# Side-chain changes in a minibinder against an Oceanidesulfovibrio protein

The binder covers a mostly helical surface, with an adjoining stretch of strand, on a peptidase C-terminal archaeal/bacterial domain-containing protein from Oceanidesulfovibrio.

Target sequence: MMARPHCKASTWLLVAALLVAAQPSFAQQIDDARRRELVRHSTAAMADYAEDGYAIRELQMGALKTGESYYFTTQLSAGIDYVFYAAGDADLKGVEIRIFDENWQLVTADNRQLRQAEAMFQVFWSGSYHVQVTIADAGSEGAGWFLLTGYR

Starting binder, 84 residues: MKIKKEFDLGNMAESYRKLNELLEESEDNLSPVIPFLLGILKGLKVDKLIIRKKGADGKFYEIKIERDKEKNILIIEVEEIEEE

This is the structural model for those sequences.
């Protein structure tokens, strides 16, 4: 999100003209209570990974029901160690991460269906990779989840 | 409410922990602001920025962000303001 040298006094219309984007659809789907839990949990996780030498590259948040998945595509560079970490609010009972190369061949996964998932690997070929976060088990109304991406 | 935090950009683990402190001191009412602050900490190059944001409690906040290049610190000051 880029700073705006030119902010209006109308504060509720000041959606970040975020040029480094938070995804609007996720922000619109997460209620305040769920957002509070996810932000608290994710910033604690980011601190832990930064302590282990990771730079935090991306943080995604959302809400999904049992059996639903979120996909995104990201560029990864050869020779870099990446971590993908997913966790959530108290309603998240099981989560999986799967990572595919540009040809949709599975590269690595965390299929344990625990309350958190971690996929770590060193990238051998630079290119587009597809990341899938699947909510394996959640409360009856779904769960809030986040995914952070770090590298070192 | 008025909160001031200094973030050592050479120690990102501590900086992320200070964001949690900011959330705690505001009783999580600043949670909508955190994604924006994460973007600033991640690498936005600004000397000074003043913005106004609505908190989760519906109150309005003024957020002053200033980079101290000499100390490699990001200074963030959050103050509740009245809607005008």
């Amino acid at each position: 999100m880029m700073a705006r040298p030119h902010c209006k006094a109308s504060t509720w219309l000041l959606v970040a003209a975020l040029l480094v984007a938070a995804q609007p659809s996720f922000a619109q789907q997460i209620d305040d209570a769920r957002r509070r839990e996810l932000v608290r949990h994710s910033t604690a996780a980011m601190a832990d990974y930064a302590e282990d030498g990771y730079a935090i590259r991306e943080l995604q948040m959302g809400a999904l029901k049992t059996g639903e998945s979120y996909y995104f595509t990201t560029q990864l560079s050869a020779g870099i160690d990446y971590v993908f970490y997913a966790a959530g609010d108290a309603d998240l009972k099981g989560v999986e991460i799967r990572i595919f190369d540009e040809n949709w061949q599975l590269v690595t996964a965390d299929n344990r269906q625990l309350r958190q998932a971690e996929a770590m690997f060193q990238v051998f070929w630079s290119g587009s990779y597809h990341v899938q976060v699947t909510i394996a088990d959640a409360g009856s109304e779904g769960a809030g989840w986040f995914l952070l991406t770090g590298y070192r | 409410m008025k909160i001031k935090k200094e973030f050592d950009l050479g120690n990102m683990a501590e900086s992320y922990r200070k964001l949690n402190e900011l959330l705690e001191e505001s009783e999580d009412n600043l949670s909508p602001v955190i994604p924006f602050l994460l973007g600033i900490l991640k690498g936005l190059k600004v000397d000074k920025l003043i913005i106004r944001k609505k908190g989760a409690d519906g109150k309005f906040y003024e957020i002053k962000i200033e980079r101290d290049k000499e100390k490699n610190i990001l200074i963030i000051e959050v103050e509740e303001i009245e809607e005008e």

The target's helical face runs from basic Arg36 and Arg40, past Val39, Thr43, Met46 and several alanines, to acidic Asp48 and Glu51. Ile56 and Arg57 lie on the strand. All structures and effects on binding are computed, not measured. Each step changes binder residues in the template, the best design so far, and is compared with it.

## 1. Position 20

With lysine in place of Asn20, in the first helix, predicted affinity rises. Asparagine's hydrogen bond to target Thr43 gives way to lysine packing against Ala44. The binder shifts, bringing its Leu23 and Asp28 against target Arg40, so the gain may reflect better overall seating. This variant becomes the template.

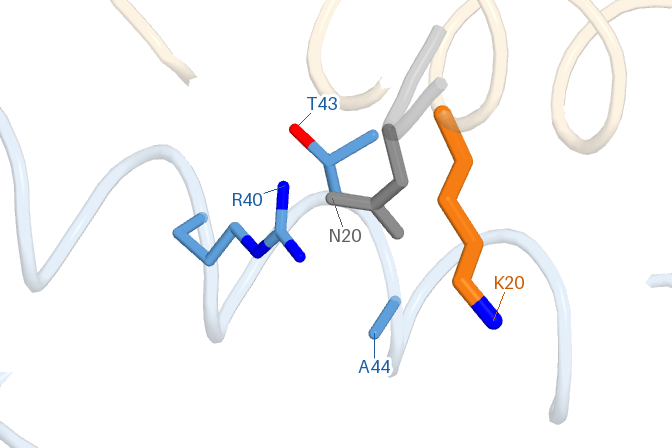
Lysine (orange, new) in place of Asn20 (gray, old), near target Arg40, Thr43 and Ala44 (blue). These views use one predicted model apiece and draw its polar contacts as dashes; the text counts only contacts that most of the models share.

## 2. Positions 20, 31 and 49

Phenylalanine in place of Lys20, alanine in place of Ser31 and proline in place of Leu49 are together computed to be favorable. As the pose shifts, the ring covers target Arg40, Thr43 and Ala44, whereas lysine reached only Ala44. Binder Ala31, in the second helix, retains contact with target Arg36 and Val39; the loop proline has no lasting contact. Broader nonpolar coverage plausibly helps, but no change is isolated. All three are kept.

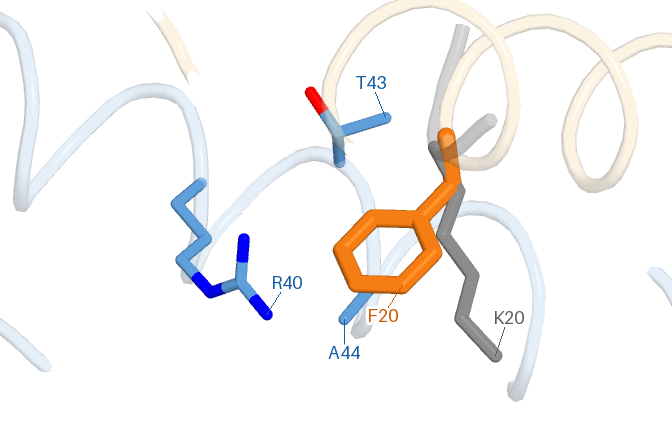
Phenylalanine in place of Lys20, beside target Arg40, Thr43 and Ala44.

## 3. Position 32

Valine in place of Pro32, in the second helix, is predicted to be very harmful. Neither residue consistently touches the target, yet the binder moves and its Asp28 loses contact with target Arg36 and Arg40, salt bridge included. Proline's rigid backbone may position the nearby loop.

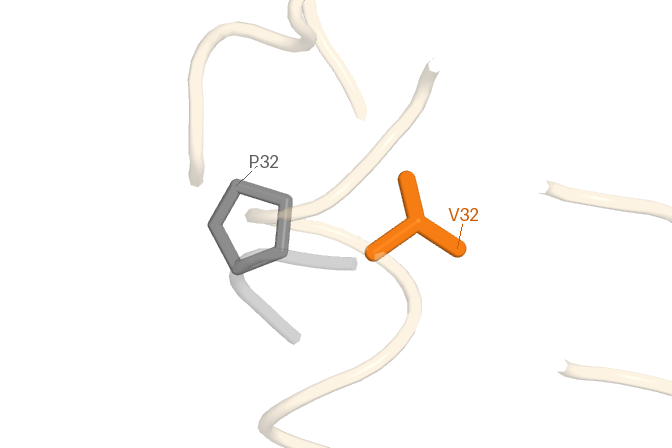
Valine in place of Pro32, with the old binder overlaid on the new pose and no target residue nearby.

## 4. Positions 20, 35 and 53

Given leucine in place of Phe20, aspartate in place of Pro35 and tyrosine in place of Lys53, predicted affinity falls sharply. In the shifted pose, leucine misses target Thr43, aspartate meets hydrophobic Val39, and the strand tyrosine makes no stable contact. Binder Lys42 also loses its hydrogen bond to the target backbone. Reduced coverage and a poorly placed charge could both contribute.

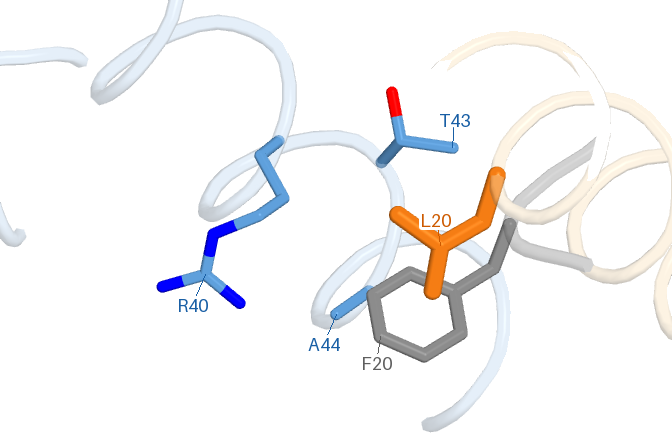
Leucine in place of Phe20, near target Arg40, Thr43 and Ala44.

## 5. Position 38

The binder with isoleucine in place of Leu38 is predicted to bind more tightly. Both isomers rest against target Met46 from the second helix, so the contacts leave the gain unexplained; isoleucine's branching may simply fit better. The change joins the template.

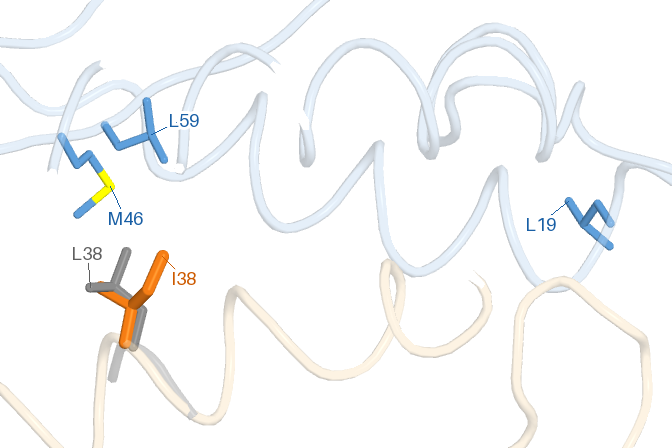
Isoleucine in place of Leu38, with target Leu19, Met46 and Leu59.

## 6. Positions 19, 31 and 38

Aspartate in place of Leu19, glutamate in place of Ala31 and valine in place of Ile38 are jointly computed to be highly unfavorable. No reliable complex emerges. In the template, these positions respectively graze target Thr43, meet Arg36 and Val39, and touch Met46. Burying new charges or shortening the Met46 contact could be responsible.

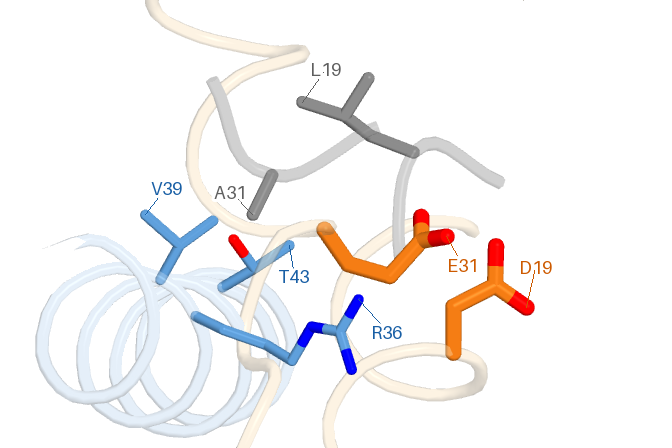
Glutamate in place of Ala31 and aspartate in place of Leu19, overlaid on the template pose near target Arg36, Val39 and Thr43.

## 7. Position 42

Predicted affinity falls steeply with valine in place of Lys42. Valine packs against target Ile56 and Arg57, but its side chain cannot replace lysine's hydrogen bond to the Ile56 backbone. Binder Ile38 gains target Leu59, while binder Arg17 loses its salt bridge to Asp48 and Phe20 leaves Thr43 and Ala44. The added hydrophobic contact apparently cannot compensate.

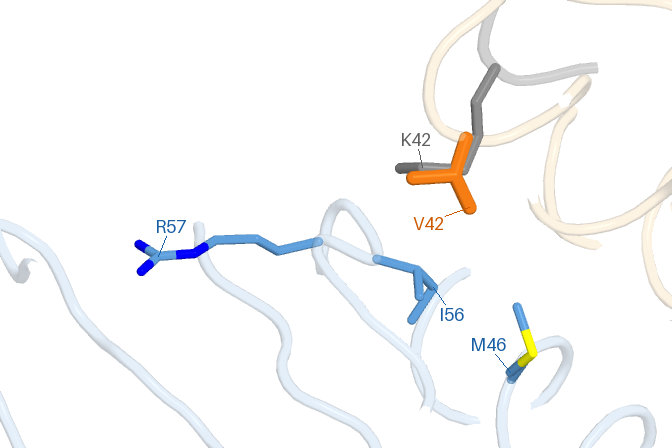
Valine in place of Lys42, near target Met46, Ile56 and Arg57.

## 8. Position 38

Serine in place of Ile38 is predicted to be harmful. The small polar side chain scarcely reaches target Met46, and binder Lys42 loses its bond to the target backbone. Nonpolar bulk here probably steadies the second helix against the target.

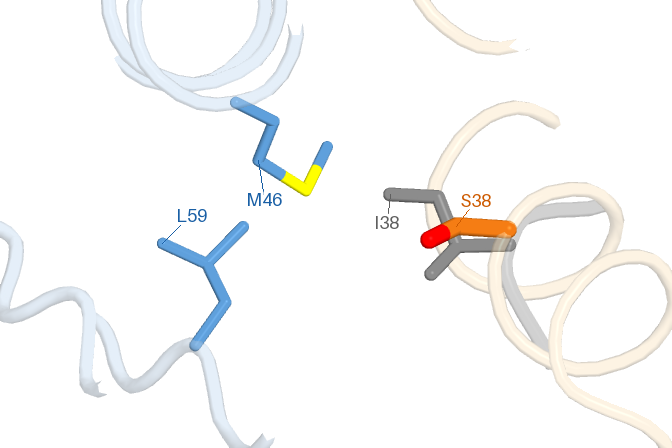
Serine in place of Ile38, near target Met46 and Leu59.

## 9. Positions 16, 24 and 38

A variant with leucine in place of Tyr16, aspartate in place of Glu24 and leucine in place of Ile38 is predicted to bind far more weakly. Its placement is uncertain. Leucine may poorly replace the ring that spans target Met46, Ala47, Ala50 and Ile56, and aspartate may fall short of glutamate's salt-bridge partner, Arg40. The third change reverses step 5.

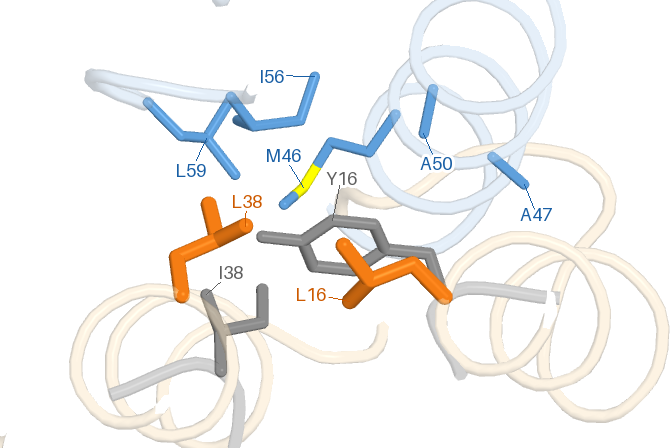
Leucines in place of Tyr16 and Ile38, overlaid on the template pose near target Met46, Ala47, Ala50, Ile56 and Leu59.

## 10. Positions 16, 19 and 28

Combining phenylalanine in place of Tyr16, histidine in place of Leu19 and asparagine in place of Asp28 makes predicted affinity fall greatly. No dependable pose is found. The changes remove tyrosine's hydroxyl, add polarity near target Thr43 and neutralize the loop's partner for target Arg40. Their effects cannot be separated.

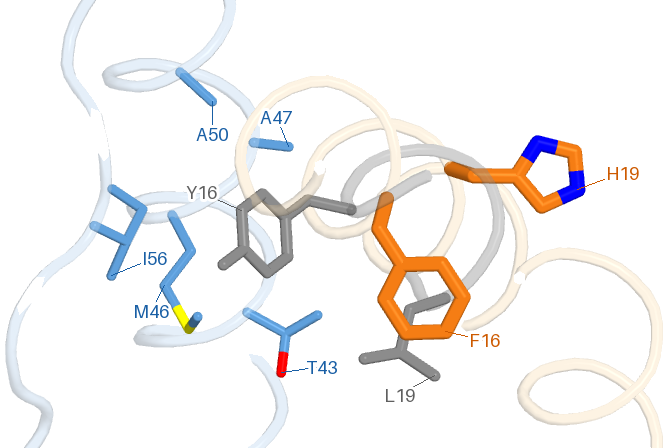
Phenylalanine in place of Tyr16 and histidine in place of Leu19, overlaid on the template pose near target Thr43, Met46, Ala47, Ala50 and Ile56.

## 11. Positions 17, 31 and 38

Phenylalanine in place of both Arg17 and Ala31, with leucine in place of Ile38, is computed to be strongly unfavorable. The binder has no well-defined placement. Phenylalanine cannot reproduce arginine's salt bridges to target Asp48 and Glu51, and a ring at position 31 may crowd target Arg36 and Val39.

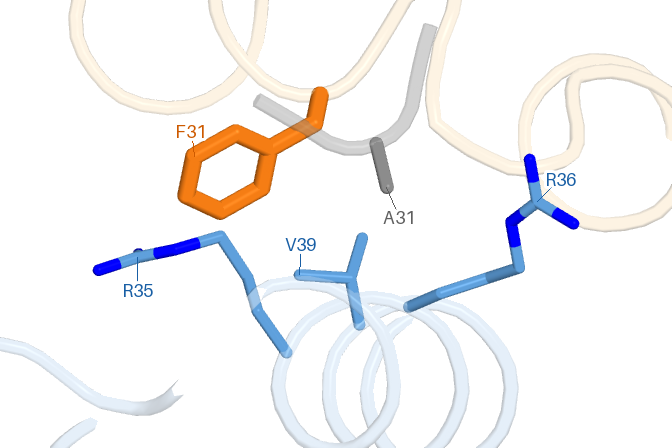
Phenylalanine in place of Ala31, overlaid on the template pose near target Arg35, Arg36 and Val39.

## 12. Positions 19, 20 and 28

With phenylalanine in place of Leu19, tyrosine in place of Phe20 and isoleucine in place of Asp28, the design is predicted to bind more weakly. Phenylalanine packs against target Thr43 and tyrosine preserves the old ring's contacts, but isoleucine only brushes Arg36 and forfeits the Arg40 salt bridge. The pose shifts: binder Ala31 loses its contacts, and Ile38 trades target Met46 for Ile56. These losses seem to outweigh the new packing.

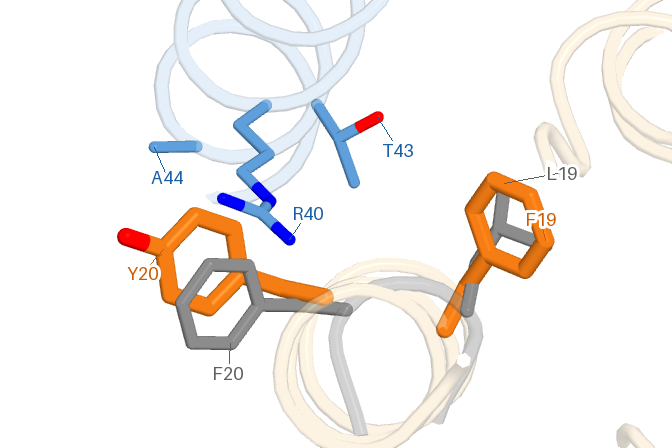
Tyrosine in place of Phe20 and phenylalanine in place of Leu19, with the old binder overlaid on the new pose near target Arg40, Thr43 and Ala44.

## 13. Positions 16, 23 and 31

Lysine in place of Tyr16, tyrosine in place of Leu23 and threonine in place of Ala31 are predicted to be severely harmful together. The complex cannot be modelled with confidence. Lysine brings charge to the nonpolar patch around target Met46, while the other two add bulk beside target Val39; either could disrupt the fit.

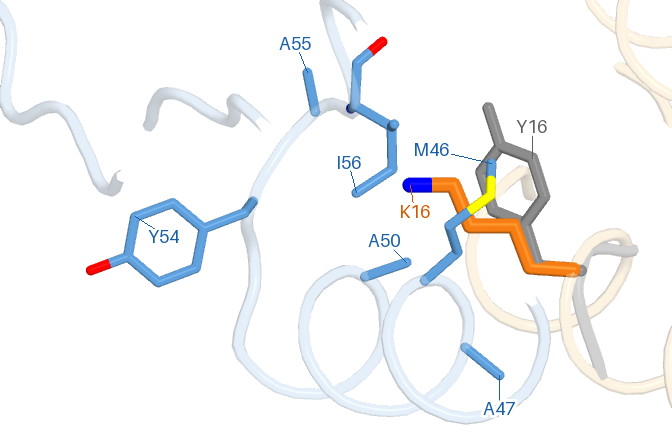
Lysine in place of Tyr16, overlaid on the template pose near target Met46, Ala47, Ala50 and Tyr54 through Ile56.

## 14. Position 24

Methionine in place of Glu24 brings a large fall in predicted affinity. It lies against target Arg40 but cannot form glutamate's salt bridge, and binder Asp28 also packs less against that arginine. Charge pairing appears to matter more here than contact alone.

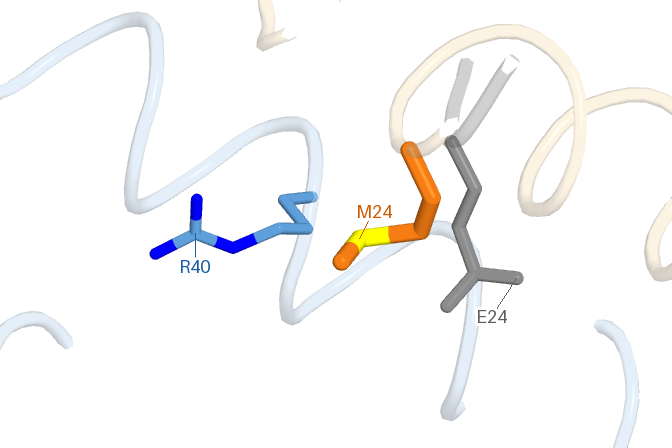
Methionine in place of Glu24, beside target Arg40.

## 15. Position 13

Leucine in place of Ala13, in the first helix, is computed to be very unfavorable. Alanine sits against target Ala50 and Glu51, whereas the variant finds no credible pose. There is probably too little room for leucine.

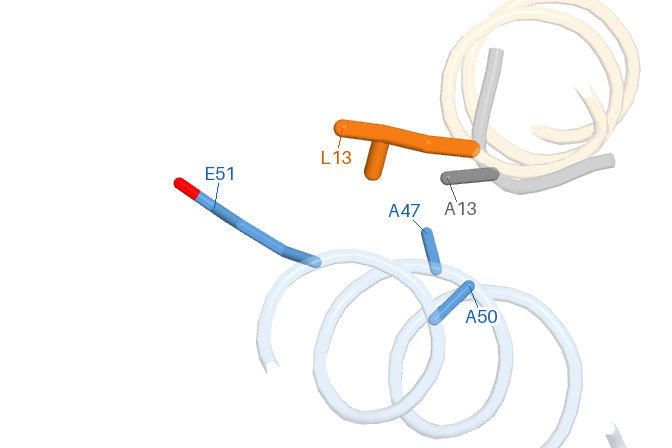
Leucine in place of Ala13, near target Ala47, Ala50 and Glu51.

## 16. Position 13

With glutamate in place of Ala13, the binder is predicted to bind much more weakly. Contact with target Ala50 and Glu51 persists, but two negative charges now lie close together, and binder Asp28 loses packing against target Arg40. Repulsion likely adds to the cost of a larger side chain.

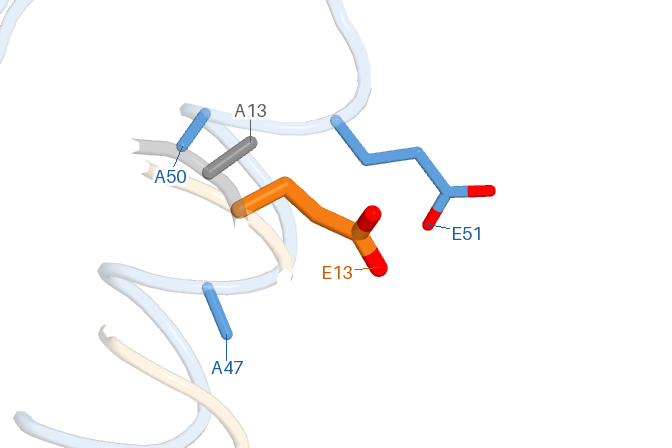
Glutamate in place of Ala13, near target Ala47, Ala50 and Glu51.

## The resulting design

The best design is the template from step 5, carrying Phe20, Ala31, Ile38 and Pro49. Its interface is confidently modelled, and its predicted affinity is far above that of the starting binder.

Final sequence: MKIKKEFDLGNMAESYRKLFELLEESEDNLAPVIPFLIGILKGLKVDKPIIRKKGADGKFYEIKIERDKEKNILIIEVEEIEEE

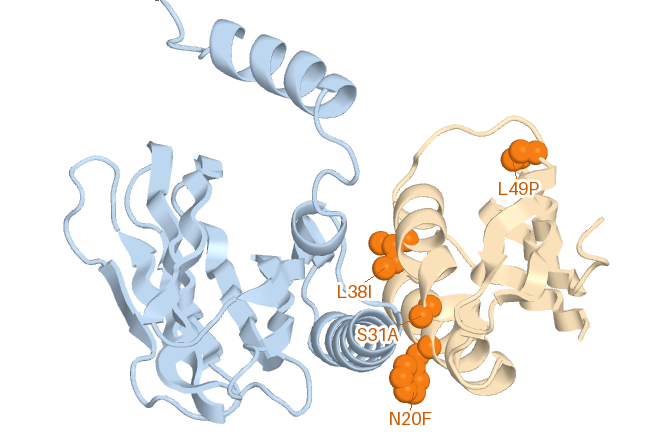
The final complex, with the target pale blue, the binder pale orange and side chains that differ from the start as orange spheres.

## What the predictions favor

The predictions favor a nonpolar center flanked by complementary charges. Binder Phe20 covers target Arg40, Thr43 and Ala44; binder Tyr16 and Ile38 meet Met46; and binder Leu23, Ala31 and Ile34 gather around Val39. At one end, binder Glu24 and Asp28 pair with target Arg40, and Asn29 hydrogen-bonds to Arg36. At the other, binder Arg17 pairs with target Asp48 and Glu51, and Lys42 bonds to the Ile56 backbone.

Single changes support keeping a small residue at binder position 13, an acid at 24, proline at 32, isoleucine at 38 and lysine at 42. Preferences for rings at 16 and 20, charges at 17 and 28 and a small residue at 31 are less certain, as they rest on combined changes. The predictions argue against bulk facing target Ala50, negative charge beside Glu51, and trading salt bridges or the backbone hydrogen bond for hydrophobic contact.